User: How can an antibody grip a surface that mixes greasy side chains, charges of both signs and strand backbone in need of hydrogen bonds? That is the problem on the circadian clock protein KaiB.

The target is: MAGDDDTITILRLYVAGQTRRSVMALANLKAVCEQHLGSHYRIEVIDLLEHPQLAAGDQIVAVPTLVRRLPPPIKQLIGNLANTERLLVGLDLRPGTM

The starting antibody Fv is: VH: QVQLQESGPGLVKPSETLSLTCTVSGGSVNLPFISWGWIRQPPGKGLEWIGSIDDSGSTYYNPSLKSRVTISVDTSKNQFSLKMNSMTAADTAVYYCARTKFGFVAYSRDGGDYNWGYWGQGTLVTVSS VL: QSALTQPPSVSGAPGQRVAISCTGSSANIGAGYYVHWYQQLPRTAPKLLIYGNDFRPSGVPDRFSGSQSGTSASLVITGLQPEDEADYFCQSWDSSLSALVFGTGTKVTVL

Predicted complex (target, then binder):
């Protein structure tokens, strides 16, 4: 279990329909969350075909895109999230290259 | 377009097992980002979530009912089902099957923030006592 | 006991505005879980009316609107019509109960 705090991690995965790339992104994200966040996460899946206005708020330019909304600061990752190390770094669950 | 229809017995004896099936038409029971659920309503009362099954096959149950509930999917028949053991008079209710609306679904370890966009017409189950 | 409490009934004349409160807690609405609203006409299944606090599904008139603030949510019906006479339920997730919960329900009567 990564970290010892009460903070919930809120993640939003923006998709456009039920594409294979988006399904892969969710599966990869779920695996990382289960391994590193315990029970302290929530993944919201938002379809931009039905909610195009939400793309502007998070400046979404491609799908699928993952946005970590909590904890601050906001983080974004584009693609099917297949690279586990990049996903861990992008979510601040592993130190980056700096 | 997607339609859900509950089927099963309308009368169950106390201590017996309820078995209900939801037949899905106009769409597949095996769709990504879609969850399926069972919700019940005692006559003249409010709605109670029984449980759900998500697109990965994970099941989530109301803790007040968890010990006696099983939800499963049969993709070959395009159906999902509810089994509920040890029925009592308190379980008399209209039972609904439901499906989430695509594109606004949340996942967590313990269940989800589901918006039930599609409902069956409901089936009354009376427990005789 | 319900984690989401609604007034048992509200009423209004045709054309008027009614509001239905959904009072929750820090374990549900206050924790950031969305509120969904359902309309249940007599002897029918519930129908999704509002989701994600304030989105309307296709086919729901814009006289229905939802909002959320703090630990509570509200459904507002403007321009009340006779066909709006129904029961209305809010719904959210409750982390302390580990359960999806529905509100106690509100009967709307059109006078």

Reply: Each patch calls for its own chemistry. All structures and binding outcomes here are computed, not measured. H: and L: mark the binder's heavy and light chains, each numbered sequentially, and unprefixed residues belong to KaiB. Each mutant is made from and compared with the baseline, the best design so far.

User: How does H:I34W with L:Y51F compare with the baseline?

Reply: Its predicted affinity falls far short, and no reliable pose emerges. H:Ile34 only grazes Gln18, whereas L:Tyr51 packs against His51 and hydrogen-bonds to it. Losing that hydroxyl or adding tryptophan's bulk could be responsible.

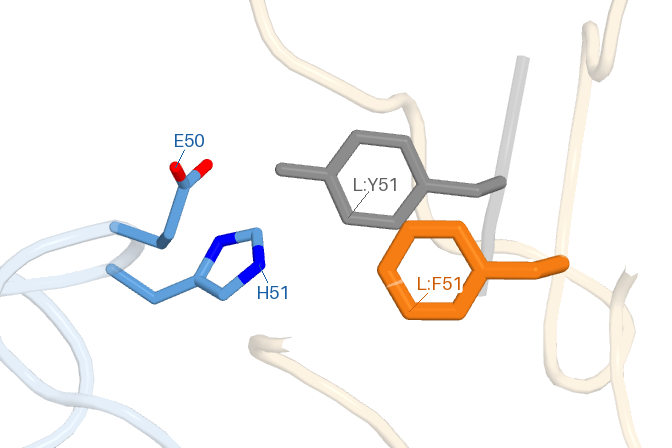
L:Y51F is shown near Glu50 and His51, with the old side chain gray, the new one orange and target residues blue. Only one of the repeated predictions is pictured each time, with dashes for its possible hydrogen bonds; some don't hold up in repeat predictions, and the text doesn't count them.

User: Does H:F102Y with L:Y51L do anything to binding?

Reply: Yes, it greatly weakens predicted binding, and the pose is uncertain. H:Phe102, in the CDR-H3 loop, rests on Gly17, Gln18 and Asp47, where a hydroxyl might not fit. Leucine also removes the ring and hydroxyl serving His51.

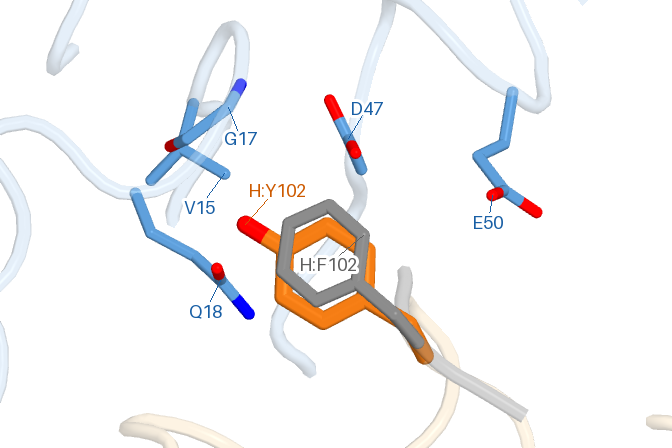
H:F102Y is shown with Gly17, Gln18 and Asp47.

User: Would binding be better or worse after H:F104Y and L:Y33F?

Reply: Worse, the prediction says. H:Tyr104 still touches Ile46 but loses phenylalanine's His51 packing and backbone bond to Val45. L:Phe33 meets Arg42 as tyrosine does, so suspicion falls on the heavy-chain replacement.

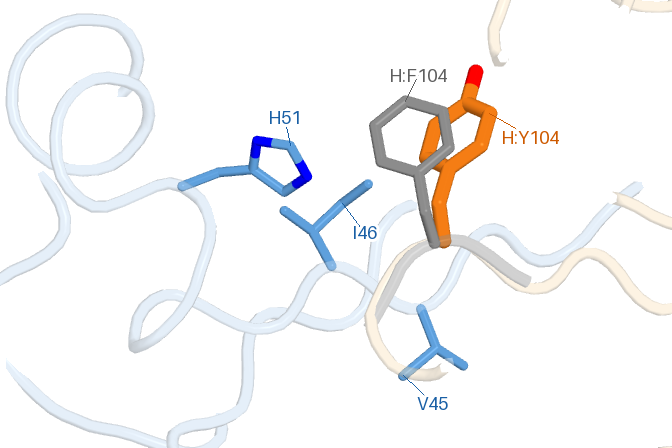
H:F104Y is shown with Val45, Ile46 and His51.

User: How does H:R109A with L:Y33D stack up?

Reply: Ahead in predicted binding, so it becomes the baseline. H:Ala109 gives up arginine's salt bridge and hydrogen bond to Glu34 and settles against Ser39 and Tyr41. L:Asp33 turns simple packing on Arg42 into a salt bridge. That charge pairing plausibly helps, though neither replacement is tested alone.

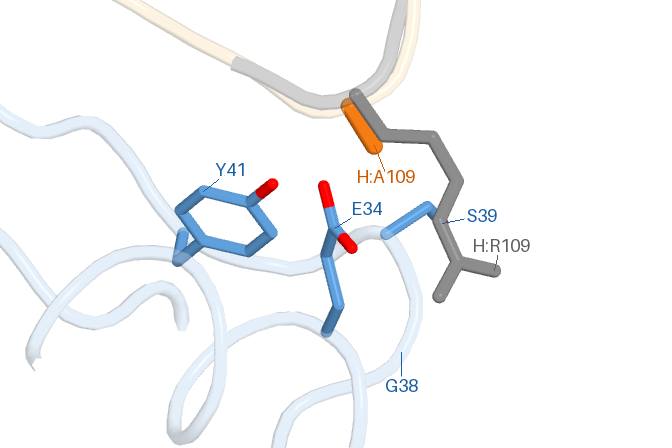
H:R109A is shown with Glu34, Ser39 and Tyr41.

User: Is H:G103S with L:F55Y worth synthesizing for tighter binding?

Reply: Likely yes: modelled binding improves, and both carry forward. H:Ser103 replaces glycine's backbone-to-backbone bond with a side-chain bond to Asp47's backbone, and packs there too. L:Tyr55 keeps the His51 contact. Elsewhere, H:Phe102 reaches Val15, H:Asp113 meets Arg42 and L:Tyr51 bonds to Glu50, suggesting a snugger overall fit.

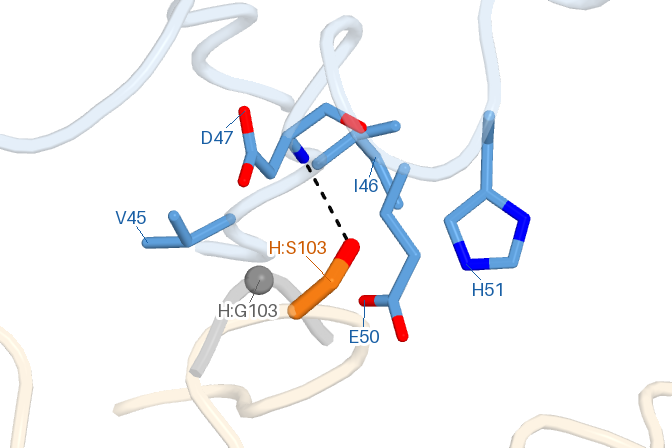
H:G103S is shown with Ile46 and Asp47.

User: Suppose H:L31S, H:D54Q and H:S108T were introduced. What would happen?

Reply: Predicted binding would improve, making this the baseline. H:Thr108 packs on Arg42, where serine only brushes Tyr41. H:Ser31 drops leucine's faint Gln18 contact, and H:Gln54 trades a salt bridge to Lys30 for a hydrogen bond. H:Asp55 loses its bridge to Lys30 too. Threonine's methyl may help, but the contacts don't fully explain the gain.

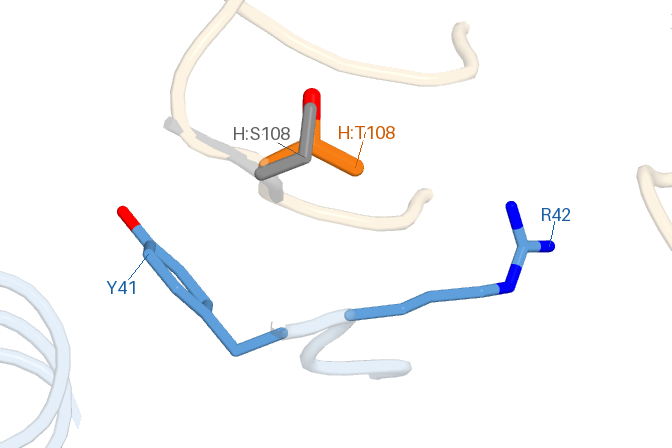
H:S108T is shown with Tyr41 and Arg42.

User: How does H:S103P with H:Y107G compare?

Reply: It falls far short in predicted affinity, and the pose shifts. H:Tyr107 lies on Leu26, Lys30 and Val45 and pairs its backbone with Ile43, while glycine only skims Tyr41. H:Pro103 touches Val45 but cannot donate the bond to Asp47. Two anchors seem to go at once.

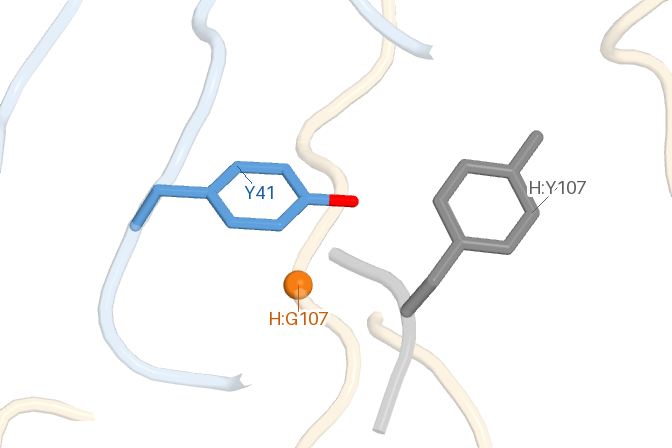
H:Y107G is shown near Tyr41, with the old binder laid onto the new pose.

User: Do H:T108S and L:Y51G affect binding?

Reply: Yes, they sharply weaken it in the prediction. H:Ser108 lets go of Arg42, L:Gly51 abandons Glu50 and His51, and H:Lys101 loses its salt bridge to Glu50. Earlier baselines manage with H:Ser108, so the missing tyrosine is the likelier cause.

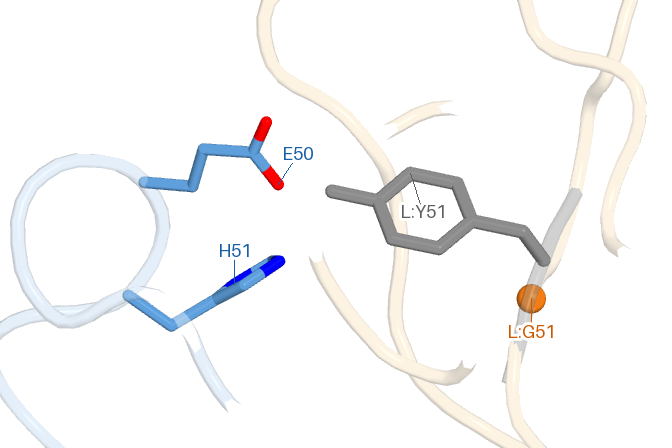
L:Y51G is shown with Glu50 and His51.

User: Better or worse after H:F104G and H:Y107F?

Reply: Worse, as modelled. H:Phe107 preserves tyrosine's contacts, so the hydroxyl looks dispensable. H:Gly104 keeps the Val45 backbone bond but leaves Ile46, His51 and Leu54 without their ring, which probably accounts for the loss. H:Phe33 also slips off Gln18, Ser22 and Val45.

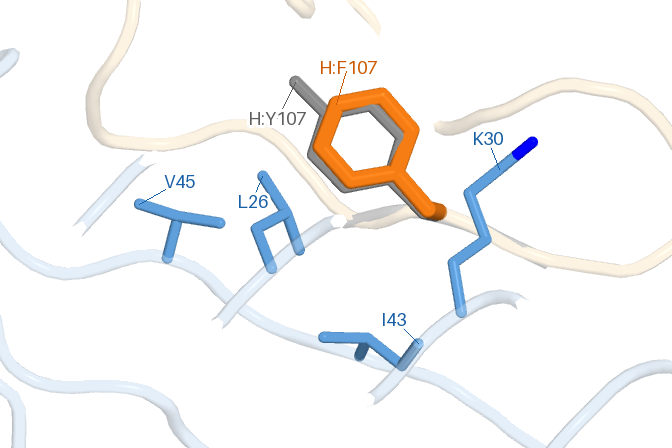
H:Y107F is shown with Leu26, Lys30, Ile43 and Val45.

User: Where does the mutant with H:Y107A, H:D113F and L:D33V stand?

Reply: Far behind in predicted binding. Alanine cannot cover Leu26 and Val45, and the Ile43 backbone bond disappears. H:Phe113 still touches Arg42 and L:Val33 hardly does, but neither can replace its aspartate's salt bridge. Hydrophobic and charged losses may add up.

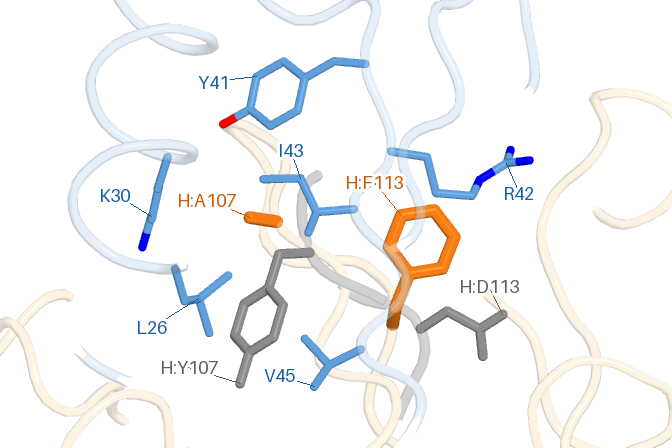
H:Y107A and H:D113F are shown with Leu26, Arg42, Ile43 and Val45.

User: Is H:Y107H with H:T108I worth making?

Reply: No, it is expected to bind much worse, with no dependable pose. Histidine is smaller and more polar than tyrosine, perhaps a poor match for Leu26 and Val45, and isoleucine adds bulk where threonine meets Arg42.

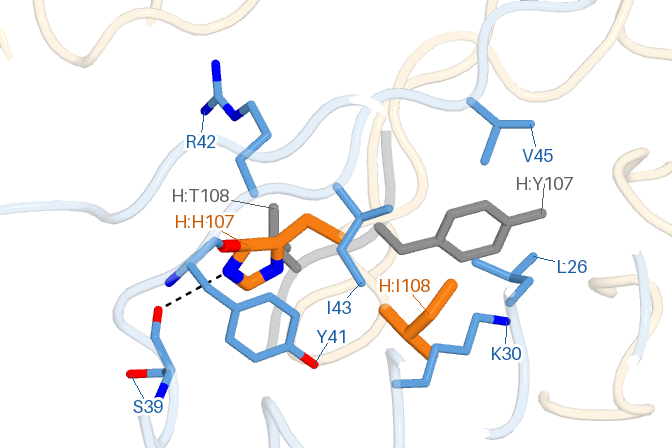
H:Y107H and H:T108I are shown with Leu26, Arg42 and Val45.

User: What would happen with H:A106Y, H:T108V and L:Y55T?

Reply: Predicted binding would weaken drastically, and the pose is unresolved. H:Ala106 sits against Arg42 and Glu44, possibly without room for a ring. Valine removes the hydroxyl beside Arg42, and threonine takes a ring away from His51. Their effects cannot be separated.

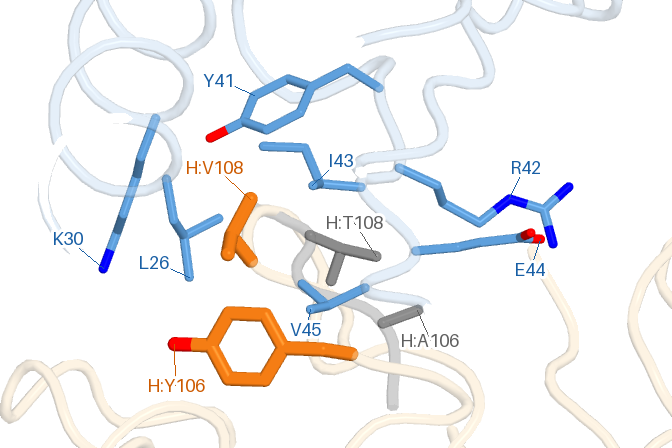
H:A106Y and H:T108V are shown with Arg42 and Glu44.

User: How does H:F104Y with L:Y51N compare?

Reply: Its predicted affinity is far lower. H:Tyr104 touches Ile46 and His51 but loses Leu54 and, again, the Val45 backbone bond. L:Asn51 holds neither Glu50 nor His51, suggesting that polarity without tyrosine's reach is not enough.

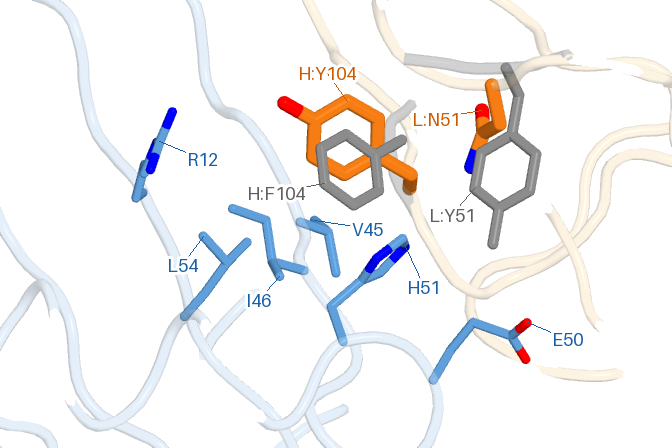
H:F104Y and L:Y51N are shown with Val45, Glu50, His51 and Leu54.

User: Do H:Y107W, H:D113N and L:Y34D change binding?

Reply: Yes, they greatly weaken modelled binding. Tryptophan leaves the Leu26 patch, perhaps being too large, and the backbone bonds to Ile43 and Val45 made by H:Tyr107 and H:Val105 vanish. Neutral H:Asn113 releases Arg42. L:Asp34 gains a salt bridge there but gives up tyrosine's hydrogen bond and packing with Glu44.

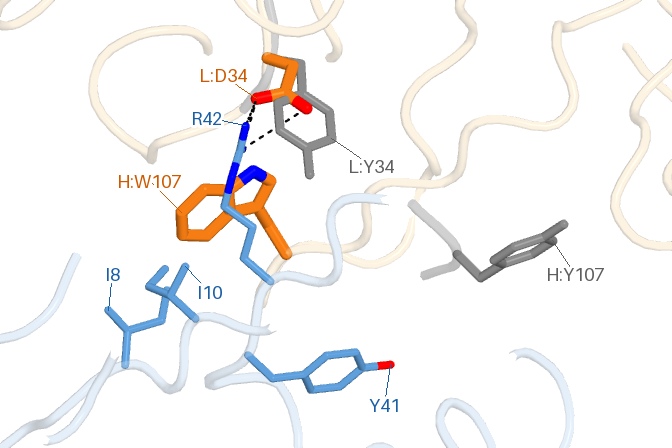
H:Y107W and L:Y34D are shown with Tyr41 and Arg42, with the old binder laid onto the new pose.

User: Would H:F104Q with L:Y34I bind better or worse?

Reply: Much worse, by prediction. H:Gln104 keeps the Val45 bond and His51 contact but loses Ile46 and Leu54, which presumably prefer a nonpolar partner. L:Ile34 touches Glu44 but has no hydroxyl to offer it.

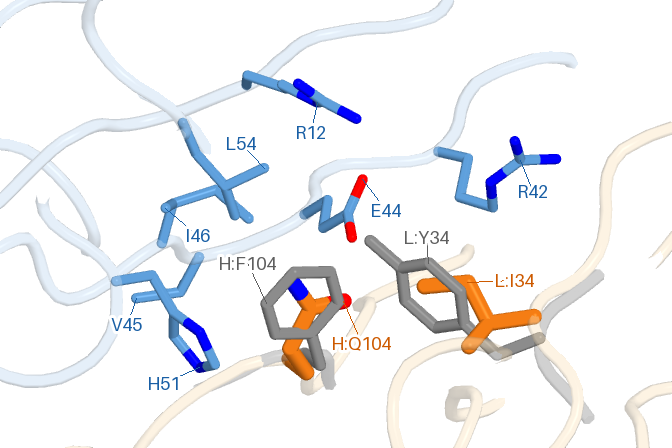
H:F104Q and L:Y34I are shown with Glu44, Ile46, His51 and Leu54.

User: How does H:P32S with H:F104I stack up?

Reply: Far behind in computed binding. H:Ser32 retains proline's Gln18 backbone bond and Val23 packing, though it may loosen the loop. H:Ile104 touches Ile46 and His51 but loses Leu54 and the Val45 bond, so shape seems to matter as well as greasiness.

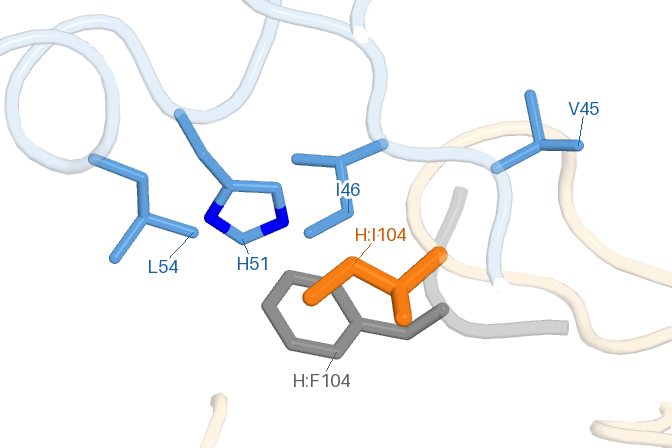
H:F104I is shown with Val45, Ile46, His51 and Leu54.

User: Is H:V105D with L:G32W worth synthesizing?

Reply: No, predicted binding is far weaker, and no convincing pose appears. H:Val105 pairs its backbone with Val45, so aspartate would bring charge to a nonpolar spot. Tryptophan might also crowd Arg42, which L:Gly32 just grazes.

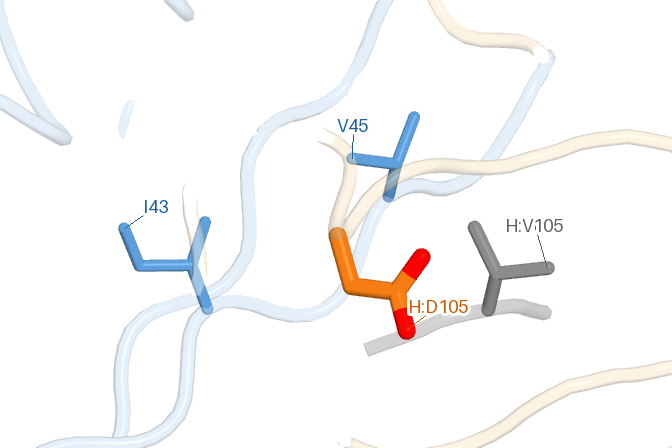
H:V105D is shown with Ile43 and Val45, with the mutant laid onto the earlier design's pose.

User: Which design is best overall, and what does KaiB want?

Reply: The best carries H:L31S, H:D54Q, H:G103S, H:S108T, H:R109A, L:Y33D and L:F55Y. It is predicted to bind far better than the start, with a confidently modelled interface.

Its sequence is: VH: QVQLQESGPGLVKPSETLSLTCTVSGGSVNSPFISWGWIRQPPGKGLEWIGSIQDSGSTYYNPSLKSRVTISVDTSKNQFSLKMNSMTAADTAVYYCARTKFSFVAYTADGGDYNWGYWGQGTLVTVSS VL: QSALTQPPSVSGAPGQRVAISCTGSSANIGAGDYVHWYQQLPRTAPKLLIYGNDYRPSGVPDRFSGSQSGTSASLVITGLQPEDEADYFCQSWDSSLSALVFGTGTKVTVL

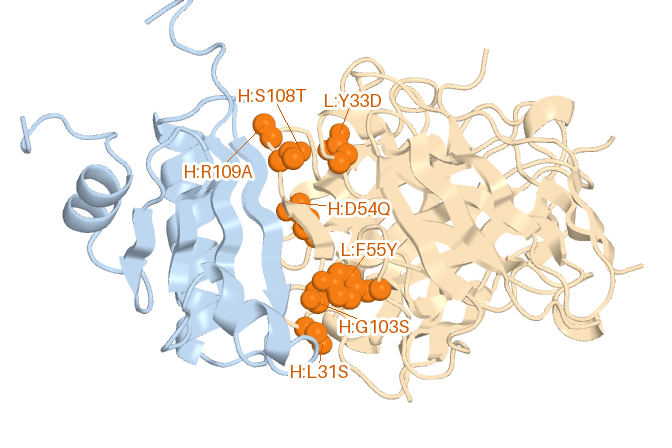
The final complex is shown with KaiB pale blue, the binder pale orange and side chains that differ from the start as orange spheres.

The predictions favor a CDR-H3 that lies along KaiB's strand, bonding to the backbone of Ile43, Val45 and Asp47, with serine at H:103. Aromatic rings flank that pairing: phenylalanine at H:104 over Ile46, His51 and Leu54, and tyrosine, or possibly phenylalanine, at H:107 over Leu26 and Val45, with H:Phe33 and H:Phe102 alongside.

Around this core, they favor aspartates at L:33 and H:113 and threonine at H:108 for Arg42, and tyrosine hydroxyls at L:34 for Glu44 and L:51 for Glu50 and His51. Salt bridges to Glu34 and Lys30 appear expendable.

They disfavor replacing H:Phe104 or L:Tyr51, shrinking or enlarging H:Tyr107, and putting charge at H:105 or bulk at H:106, although each of these lessons comes from combined replacements.